A leucine on one helix of the target, a bacterial transcriptional regulator, lies at the heart of the site. Small alanines and a glutamate sit nearby, with loops and short strands alongside.

Target sequence: MELDDLRGHAESAAALLKSLANADRLLLLCQLMAGEKSVSELEALTGVRQPTLSQQLGVLRGEGLVATRRDGKWIYYSIASAEALAMLSALYALYCAPGKDEGGR

The binder is a nanobody, starting from this sequence: DVQLVESGGGLVQPGGSLRLSCAASGRTSSTLEMGWFRQAPGKEREFIGAIIIKYGITYYALSEKGRFTISRDNSKNTLYLQMNSLRPEDTAVYYCAARVVGDDGDTVTTYWGQGTLVTVSS

Co-folded model of the target and the binder:
Amino acid sequence: MELDDLRGHAESAAALLKSLANADRLLLLCQLMAGEKSVSELEALTGVRQPTLSQQLGVLRGEGLVATRRDGKWIYYSIASAEALAMLSALYALYCAPGKDEGGR
Amino acid sequence: DVQLVESGGGLVQPGGSLRLSCAASGRTSSTLEMGWFRQAPGKEREFIGAIIIKYGITYYALSEKGRFTISRDNSKNTLYLQMNSLRPEDTAVYYCAARVVGDDGDTVTTYWGQGTLVTVSS
């Protein structure tokens, strides 16, 4: 692998990590792993209140990590990035998995 | 458009095992992931787990650990759910779902199967 190619991969990975480096955004993404959610559902499930909720969803959408579907006046969010899903699944395994059942010994 | 057909449901005794299948067909621009959900009588639909198609990585809901395994047959475009150590509380209609990202990358559509019933009773 050429050094320029490795540098490009590192920049892409760093950008993703920066997008995930926020507790509110991680909570929102974790809820979206189970399926699409409306803005009101995300507020109820995460406790992230307006205007922060809309600001963080906007960041995620602008970075391509989530996509939207409109149903009348309602907006539903879904994860749209395989890379984000893969990283979230790893974070679940490290922080949220049952330690005893996973053989963490 | 993607069509999903579940099979393999039925009656099983407590402690038993069952393998569900989900055959996917049709055309999509991009399938992000496929997964399993269930809905017990009188309860809301519950996420079980999914596989990320691009990477083959599986992940599971925190409530369903150790008893269920998701796998995929690449050659048959078929998703499986292996369920072990079944309990009466696992009685539900089990649904397969696929999340497909649209051509513009700004939309996600979820396709659902019709479901297959699993009954766990002695």
């Amino acid at each position: 692998m050429e050094l320029d190619d490795l540098r490009g991969h590192a920049e892409s990975a760093a950008a993703l990590l920066k997008s995930l480096a926020n507790a509110d955004r991680l909570l929102l993404l974790c809820q979206l792993m189970a399926g699409e959610k409306s803005v009101s559902e995300l507020e109820a499930l995460t406790g992230v209140r307006q205007p922060t909720l809309s600001q963080q969803l906007g960041v995620l959408r602008g970075e391509g990590l989530v996509a939207t579907r409109r149903d009348g006046k309602w907006i539903y969010y879904s994860i749209a990035s395989a890379e984000a899903l893969a990283m979230l699944s790893a974070l679940y395994a490290l922080y949220c998995a049952p330690g005893k059942d996973e053989g963490g010994r | 458009d993607v069509q999903l057909v579940e099979s393999g449901g039925g009656l099983v005794q407590p402690g038993g095992s069952l393998r569900l299948s989900c055959a996917a067909s049709g055309r999509t621009s991009s399938t992000l992931e496929m997964g399993w959900f269930r809905q017990a009588p009188g309860k809301e639909r519950e996420f079980i787990g999914a596989i990320i198609i691009k990477y083959g990585i599986t992940y599971y809901a925190l409530s369903e650990k150790g008893r269920f395994t998701i796998s995929r047959d690449n050659s048959k475009n078929t998703l499986y759910l292996q369920m072990n150590s079944l309990r009466p509380e696992d009685t539900a209609v089990y649904y397969c779902a696929a999340r497909v990202v649209g051509d513009d990358g700004d939309t996600v559509t979820t396709y659902w199967g019709q479901g297959t019933l699993v009954t766990v009773s002695s």

Every structure and outcome here comes from prediction, and none has been measured. Residues are numbered sequentially along each chain, not by an antibody scheme.

In the starting model, the binder's CDR1 and CDR2 rest against the target helix from Ala82 to Ser89, which includes that leucine, Leu85. CDR3 reaches target Leu32, Ser78 and Ala80. Each trial makes substitutions in the template, the best design so far, and is ranked against it.

## Trial 1: positions 54 and 99

With valine in place of Lys54 in CDR2 and isoleucine in place of Arg99 in CDR3, the design ranks far worse. In the template, Lys54 lies against target Ala82 and forms a salt bridge with Glu83, while Arg99 donates a hydrogen bond to the backbone of target Leu32. Neither hydrocarbon side chain can make those polar links. The variant has no reliable pose, and the two effects cannot be separated.

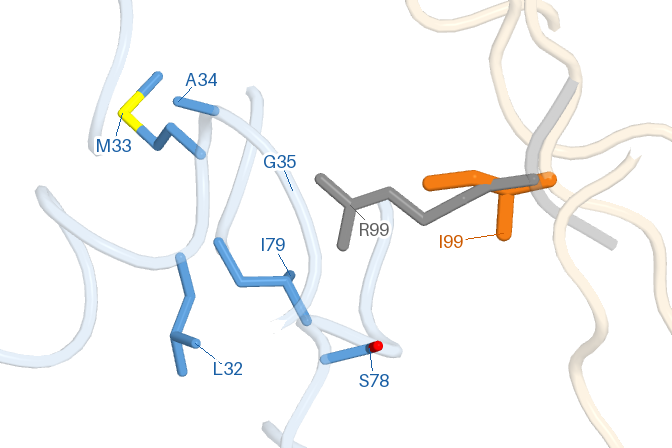
Isoleucine (orange) in place of Arg99 (gray), laid onto the template's pose, with target residues including Leu32, Gly35 and Ile79 in blue. The close-ups each come from a single predicted structure, whose polar contacts are dashed; the discussion ignores those that don't recur across predictions.

## Trial 2: position 99

Tyrosine in place of Arg99 ranks far worse. The hydrogen bond to target Leu32 disappears, the ring settles against target Gly35, and the binder shifts. One reading is that so large and rigid a ring does not fit here in the original orientation.

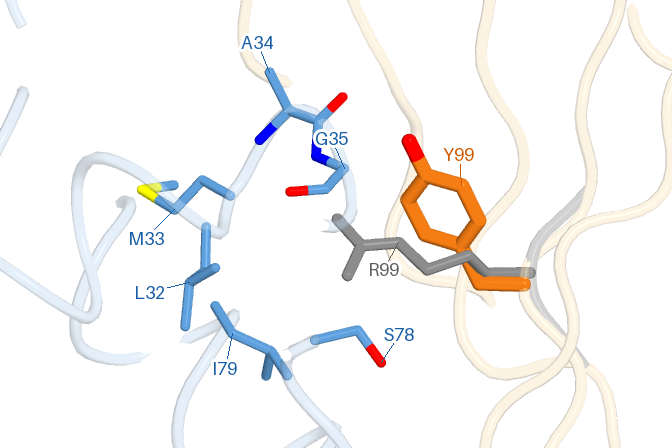
Tyrosine in place of Arg99, with target Leu32 to Gly35, Ser78 and Ile79.

## Trial 3: positions 55 and 108

Lysine in place of Tyr55 in CDR2, together with tryptophan in place of Val108 in CDR3, gives a far worse ranking. Tyr55 covers target Ala82, Glu83 and Ala86 and hydrogen-bonds to the glutamate. Val108 sits against target Ser78 and Ala80. The variant cannot be placed with confidence. Lysine could complement the glutamate's charge but lacks the ring's broad surface, and tryptophan may crowd the valine's space, so either could be responsible.

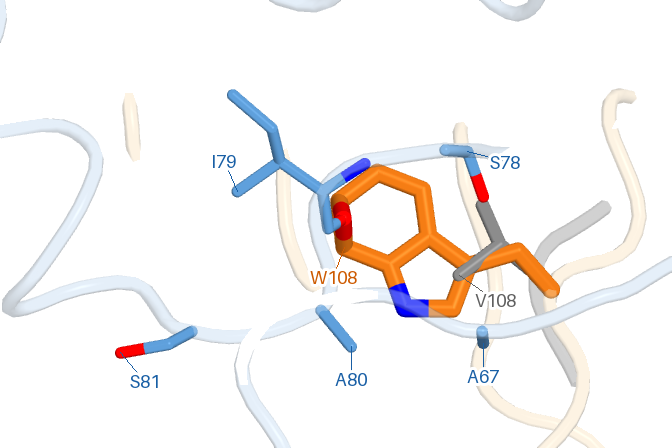
Tryptophan in place of Val108, with target Ala67 and Ser78 to Ser81.

## Trial 4: positions 55 and 108

A variant with asparagine in place of Tyr55 and isoleucine in place of Val108 ranks far worse. No dependable complex emerges. Isoleucine adds just one carbon beside target Ser78 and Ala80, whereas asparagine gives up much of tyrosine's reach across the helix. That makes position 55 the likelier cause, though the trial does not isolate it.

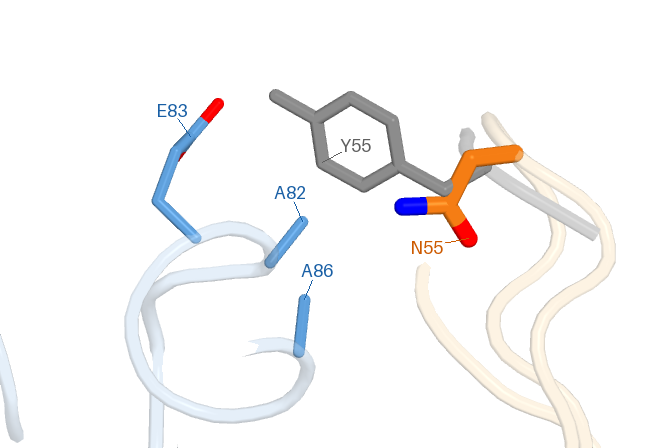
Asparagine in place of Tyr55, overlaid on the template's pose, with target Ala82, Glu83 and Ala86.

## Trial 5: position 32

Putting tyrosine in place of the binder's Leu32, in CDR1, makes the design rank far worse. The leucine nestles among target Ala80, Ala82 and Leu85, a nonpolar patch well matched to an aliphatic side chain. A longer ring with a polar tip may not fit there, although the variant's pose is too uncertain to show this.

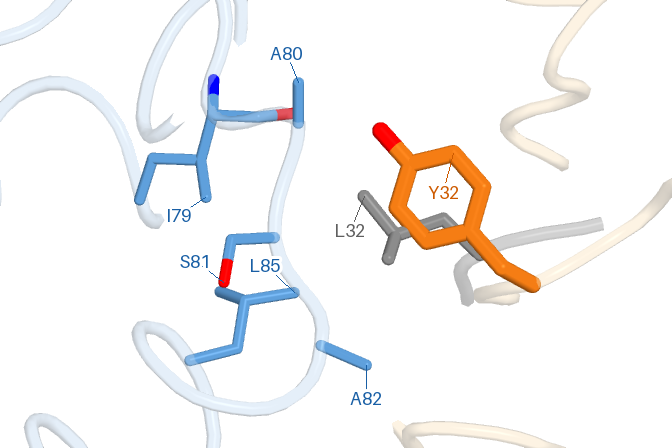
Tyrosine in place of binder Leu32, overlaid on the template's pose, with target Ile79 to Ala82 and Leu85.

## Trial 6: positions 55 and 106

Methionine in place of Tyr55, paired with leucine in place of Asp106 in CDR3, ranks worse. Methionine still covers target Ala82, Glu83 and Ala86, but the hydrogen bond to Glu83 is gone. Where Asp106 only grazes target Ala67 and Thr68, Leu106 makes a backbone-to-backbone hydrogen bond with Thr68, and binder Arg99 gains a bond to the backbone of target Ile79. Losing the tyrosine may outweigh these gains, or the leucine may carry a cost of its own.

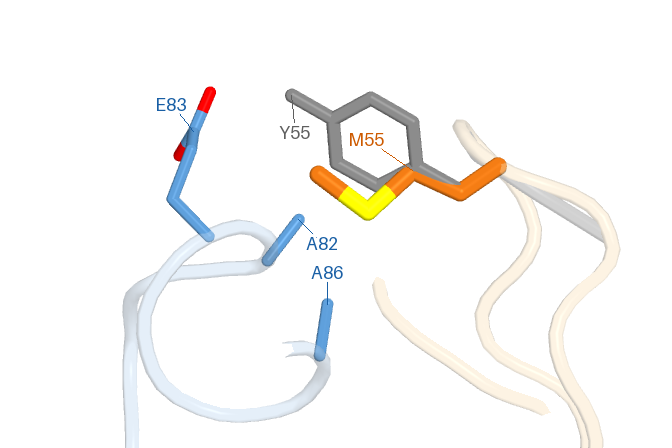
Methionine in place of Tyr55, with target Ala82, Glu83 and Ala86.

## Trial 7: positions 59 and 99

With asparagine in place of Tyr59 in CDR2 and lysine in place of Arg99, the ranking is far worse. Tyr59 hydrogen-bonds to the backbone of target Met33 and rests against Met33, Leu85 and Ser89. Asparagine is probably too short to span them, and lysine keeps arginine's charge but may miss its bond to target Leu32. No trustworthy pose is available to check either idea. The starting design is still the template.

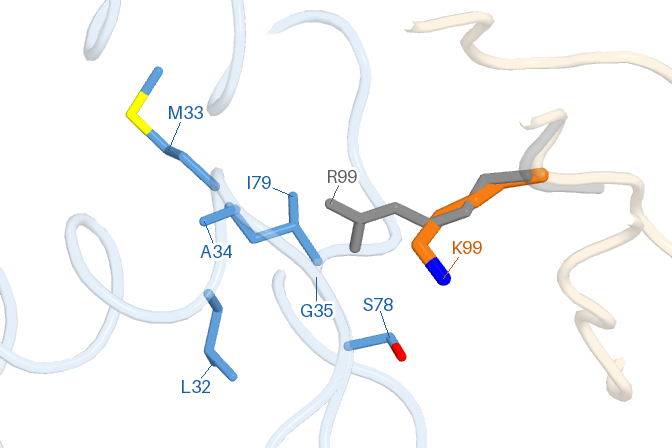
Lysine in place of Arg99, overlaid on the template's pose, with target Leu32 to Gly35, Ser78 and Ile79.

## Trial 8: positions 99 and 102

Histidine in place of Arg99 and serine in place of Gly102, both in CDR3, produce a design that ranks better. Arginine's bond to target Leu32 is lost, and neither new residue keeps a consistent contact with the target, just as Gly102 has none. The contacts do not explain the gain, and neither substitution can take sole credit, but the arginine's bond is evidently dispensable here. Both substitutions enter the template.

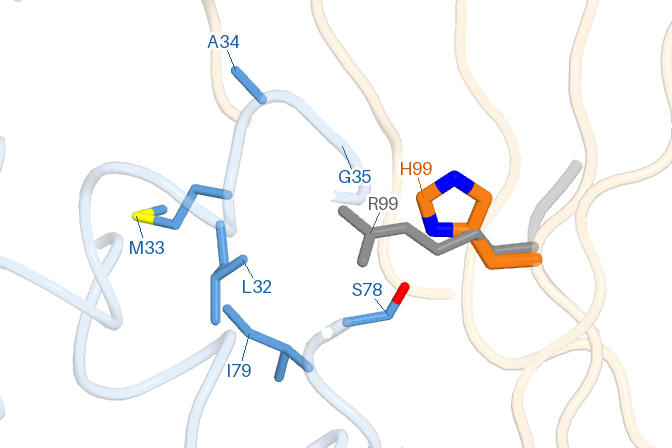
Histidine in place of Arg99, with target Leu32 to Gly35, Ser78 and Ile79.

## Trial 9: position 33

Valine in place of the binder's Glu33, in CDR1, ranks better. The glutamate presses against target Leu85, while valine only brushes it, and binder Leu62 loses its contact with target Cys96. Since contact shrinks, the benefit may come from removing a charge beside a nonpolar surface, where a carboxylate sheds water without finding a partner. Val33 is carried forward.

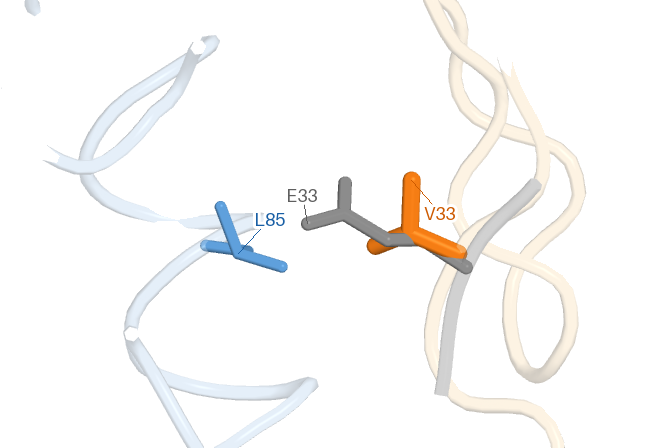
Valine in place of binder Glu33, with target Leu85.

## Trial 10: position 107

Tyrosine in place of Thr107 in CDR3 leaves the ranking about the same. Threonine skims target Ala67 and Thr68, and tyrosine adds only a glancing touch on Arg69. The position seems to have room for a ring but little for it to grip. The template keeps threonine.

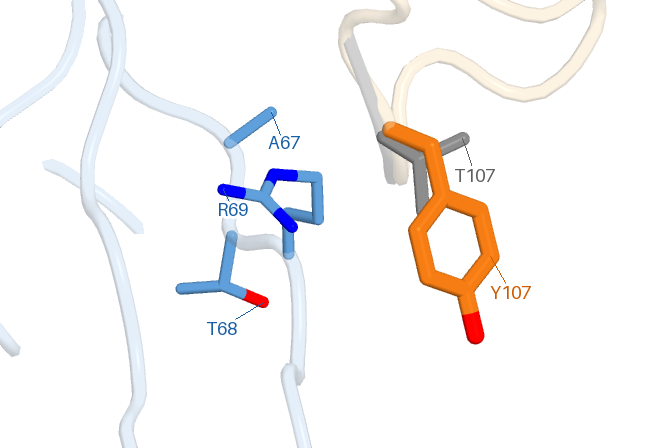
Tyrosine in place of Thr107, with target Ala67, Thr68 and Arg69.

## Trial 11: position 59

With phenylalanine in place of Tyr59, the design ranks far worse. This substitution removes only the hydroxyl, the group able to bond to the backbone of target Met33. A ring that could cover target Met33, Leu85 and Ser89 remains, yet the binder no longer finds a convincing pose. The hydrogen bond probably helps anchor the interface.

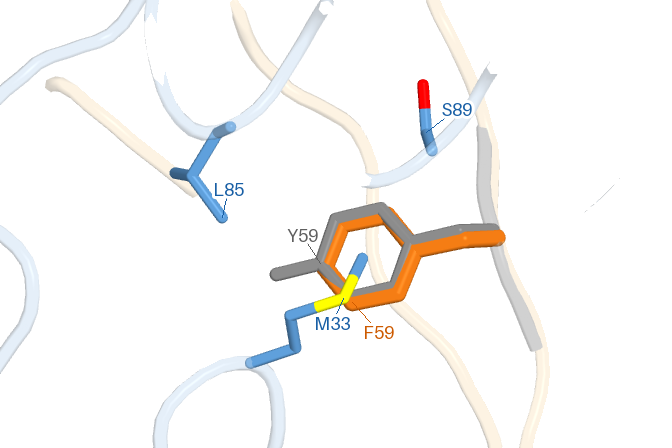
Phenylalanine in place of Tyr59, overlaid on the template's pose, with target Met33, Leu85 and Ser89.

## Trial 12: position 54

Glutamate in place of Lys54, a charge reversal, ranks far worse. The salt bridge to target Glu83 and the contact with Ala82 both vanish, the binder moves, and Glu54 finds no lasting partner on the target. Exchanging attraction for repulsion between two carboxylates is the likely explanation.

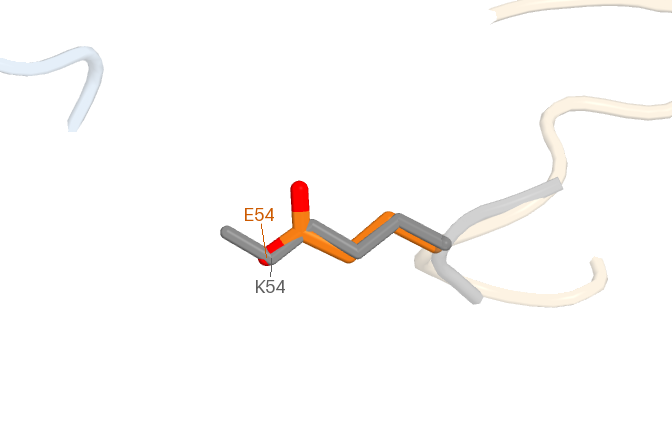
Glutamate in place of Lys54, with the old binder laid onto the new pose and no target residue near enough to draw.

## Trial 13: position 106

Serine in place of Asp106 ranks roughly level with the template. In the current template, Asp106 has a backbone-to-backbone hydrogen bond with target Thr68, and serine preserves it, as might be expected of a bond that uses no side-chain atoms. Elsewhere, binder Ile57 loses touch with target Ala86. Aspartate stays.

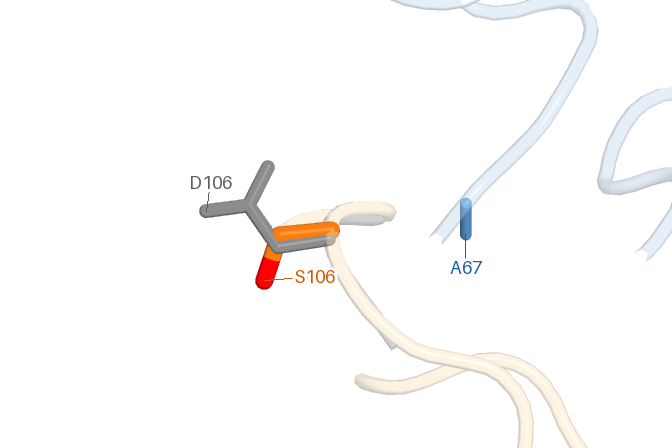
Serine in place of Asp106, with target Ala67.

## Trial 14: position 59

A design with isoleucine in place of Tyr59 ranks far worse. Its placement on the target is unresolved. Isoleucine is nonpolar enough to suit target Met33 and Leu85, but it is shorter than tyrosine and, like phenylalanine, cannot bond to the Met33 backbone. Hydrophobicity alone appears insufficient here.

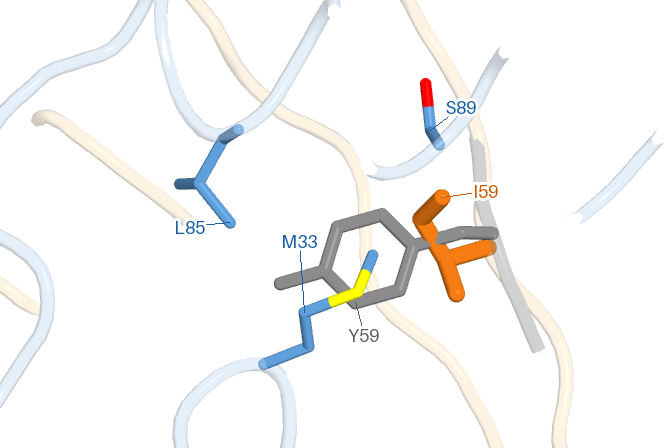
Isoleucine in place of Tyr59, overlaid on the template's pose, with target Met33, Leu85 and Ser89.

## Trial 15: positions 55 and 101

Combining asparagine in place of Tyr55 with leucine in place of Val101, in CDR3, gives a far worse ranking. No reliable pose results. Val101 only just reaches target Ala80, whereas Tyr55 spreads over target Ala82, Glu83 and Ala86. Together with trial 4, this points toward the loss of tyrosine, though a second substitution accompanies it each time.

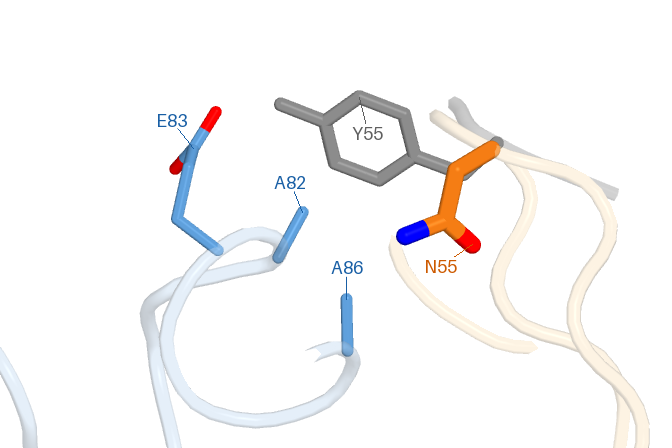
Asparagine in place of Tyr55, overlaid on the template's pose, with target Ala82, Glu83 and Ala86.

## Trial 16: position 33

With tyrosine in place of the binder's Val33, the design ranks better. Valine's faint touch on target Leu85 becomes real packing. Tyrosine seems to offer the reach of the original glutamate without its charge, which fits the order of all three residues tried here. Tyr33 joins the template.

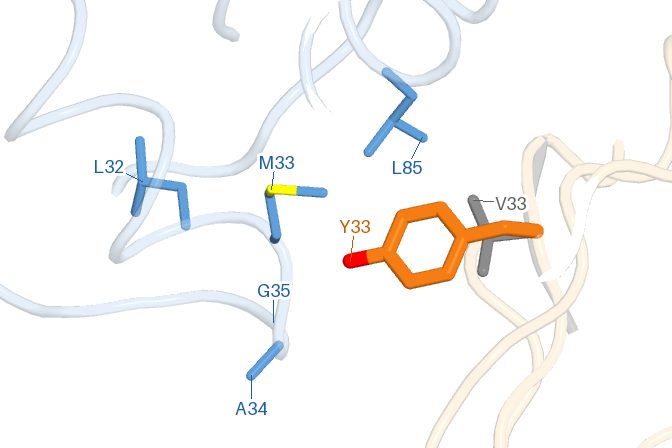
Tyrosine in place of binder Val33, with target Leu32 to Gly35 and Leu85.

## The resulting design

The best design overall has this sequence: DVQLVESGGGLVQPGGSLRLSCAASGRTSSTLYMGWFRQAPGKEREFIGAIIIKYGITYYALSEKGRFTISRDNSKNTLYLQMNSLRPEDTAVYYCAAHVVSDDGDTVTTYWGQGTLVTVSS

It carries tyrosine in place of Glu33, histidine in place of Arg99 and serine in place of Gly102. It ranks far better than the start, and its interface is predicted with confidence.

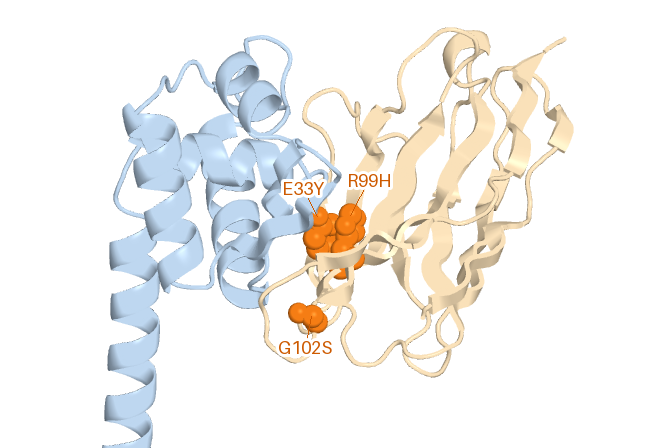
The whole final complex, with the target in pale blue, the binder in pale orange, and the changed side chains Tyr33, His99 and Ser102 as orange spheres.

## What this target wants from a binder

The predictions favor uncharged, close-fitting cover over the target helix around Leu85, held by a few well-placed polar links. CDR2 carries much of the interface. Binder position 59 favors tyrosine, with its hydroxyl bonded to the backbone of target Met33, and position 54 favors a positive lysine opposite target Glu83. Binder Tyr55 both covers and bonds to that glutamate. Every variant lacking it ranks lower, though none changes it alone. Binder Ile52 and Ile57 add packing on the helix, and framework Phe47 and Leu62 meet target Ala34 and Tyr92 respectively, but these four are untested.

In CDR1, the preference is for leucine at 32 and a large, neutral tyrosine at 33, both against target Leu85. In CDR3, Val108 lies against target Ser78 and Ala80, and position 106 bonds to target Thr68 through its backbone. Serine at 106 or tyrosine at 107 makes little difference, while His99 and Ser102 are favored as a pair for reasons the contacts do not reveal.

The predictions argue against acidic residues at binder positions 33 and 54, tyrosine at 32 or 99, and giving up the hydroxyl of Tyr59.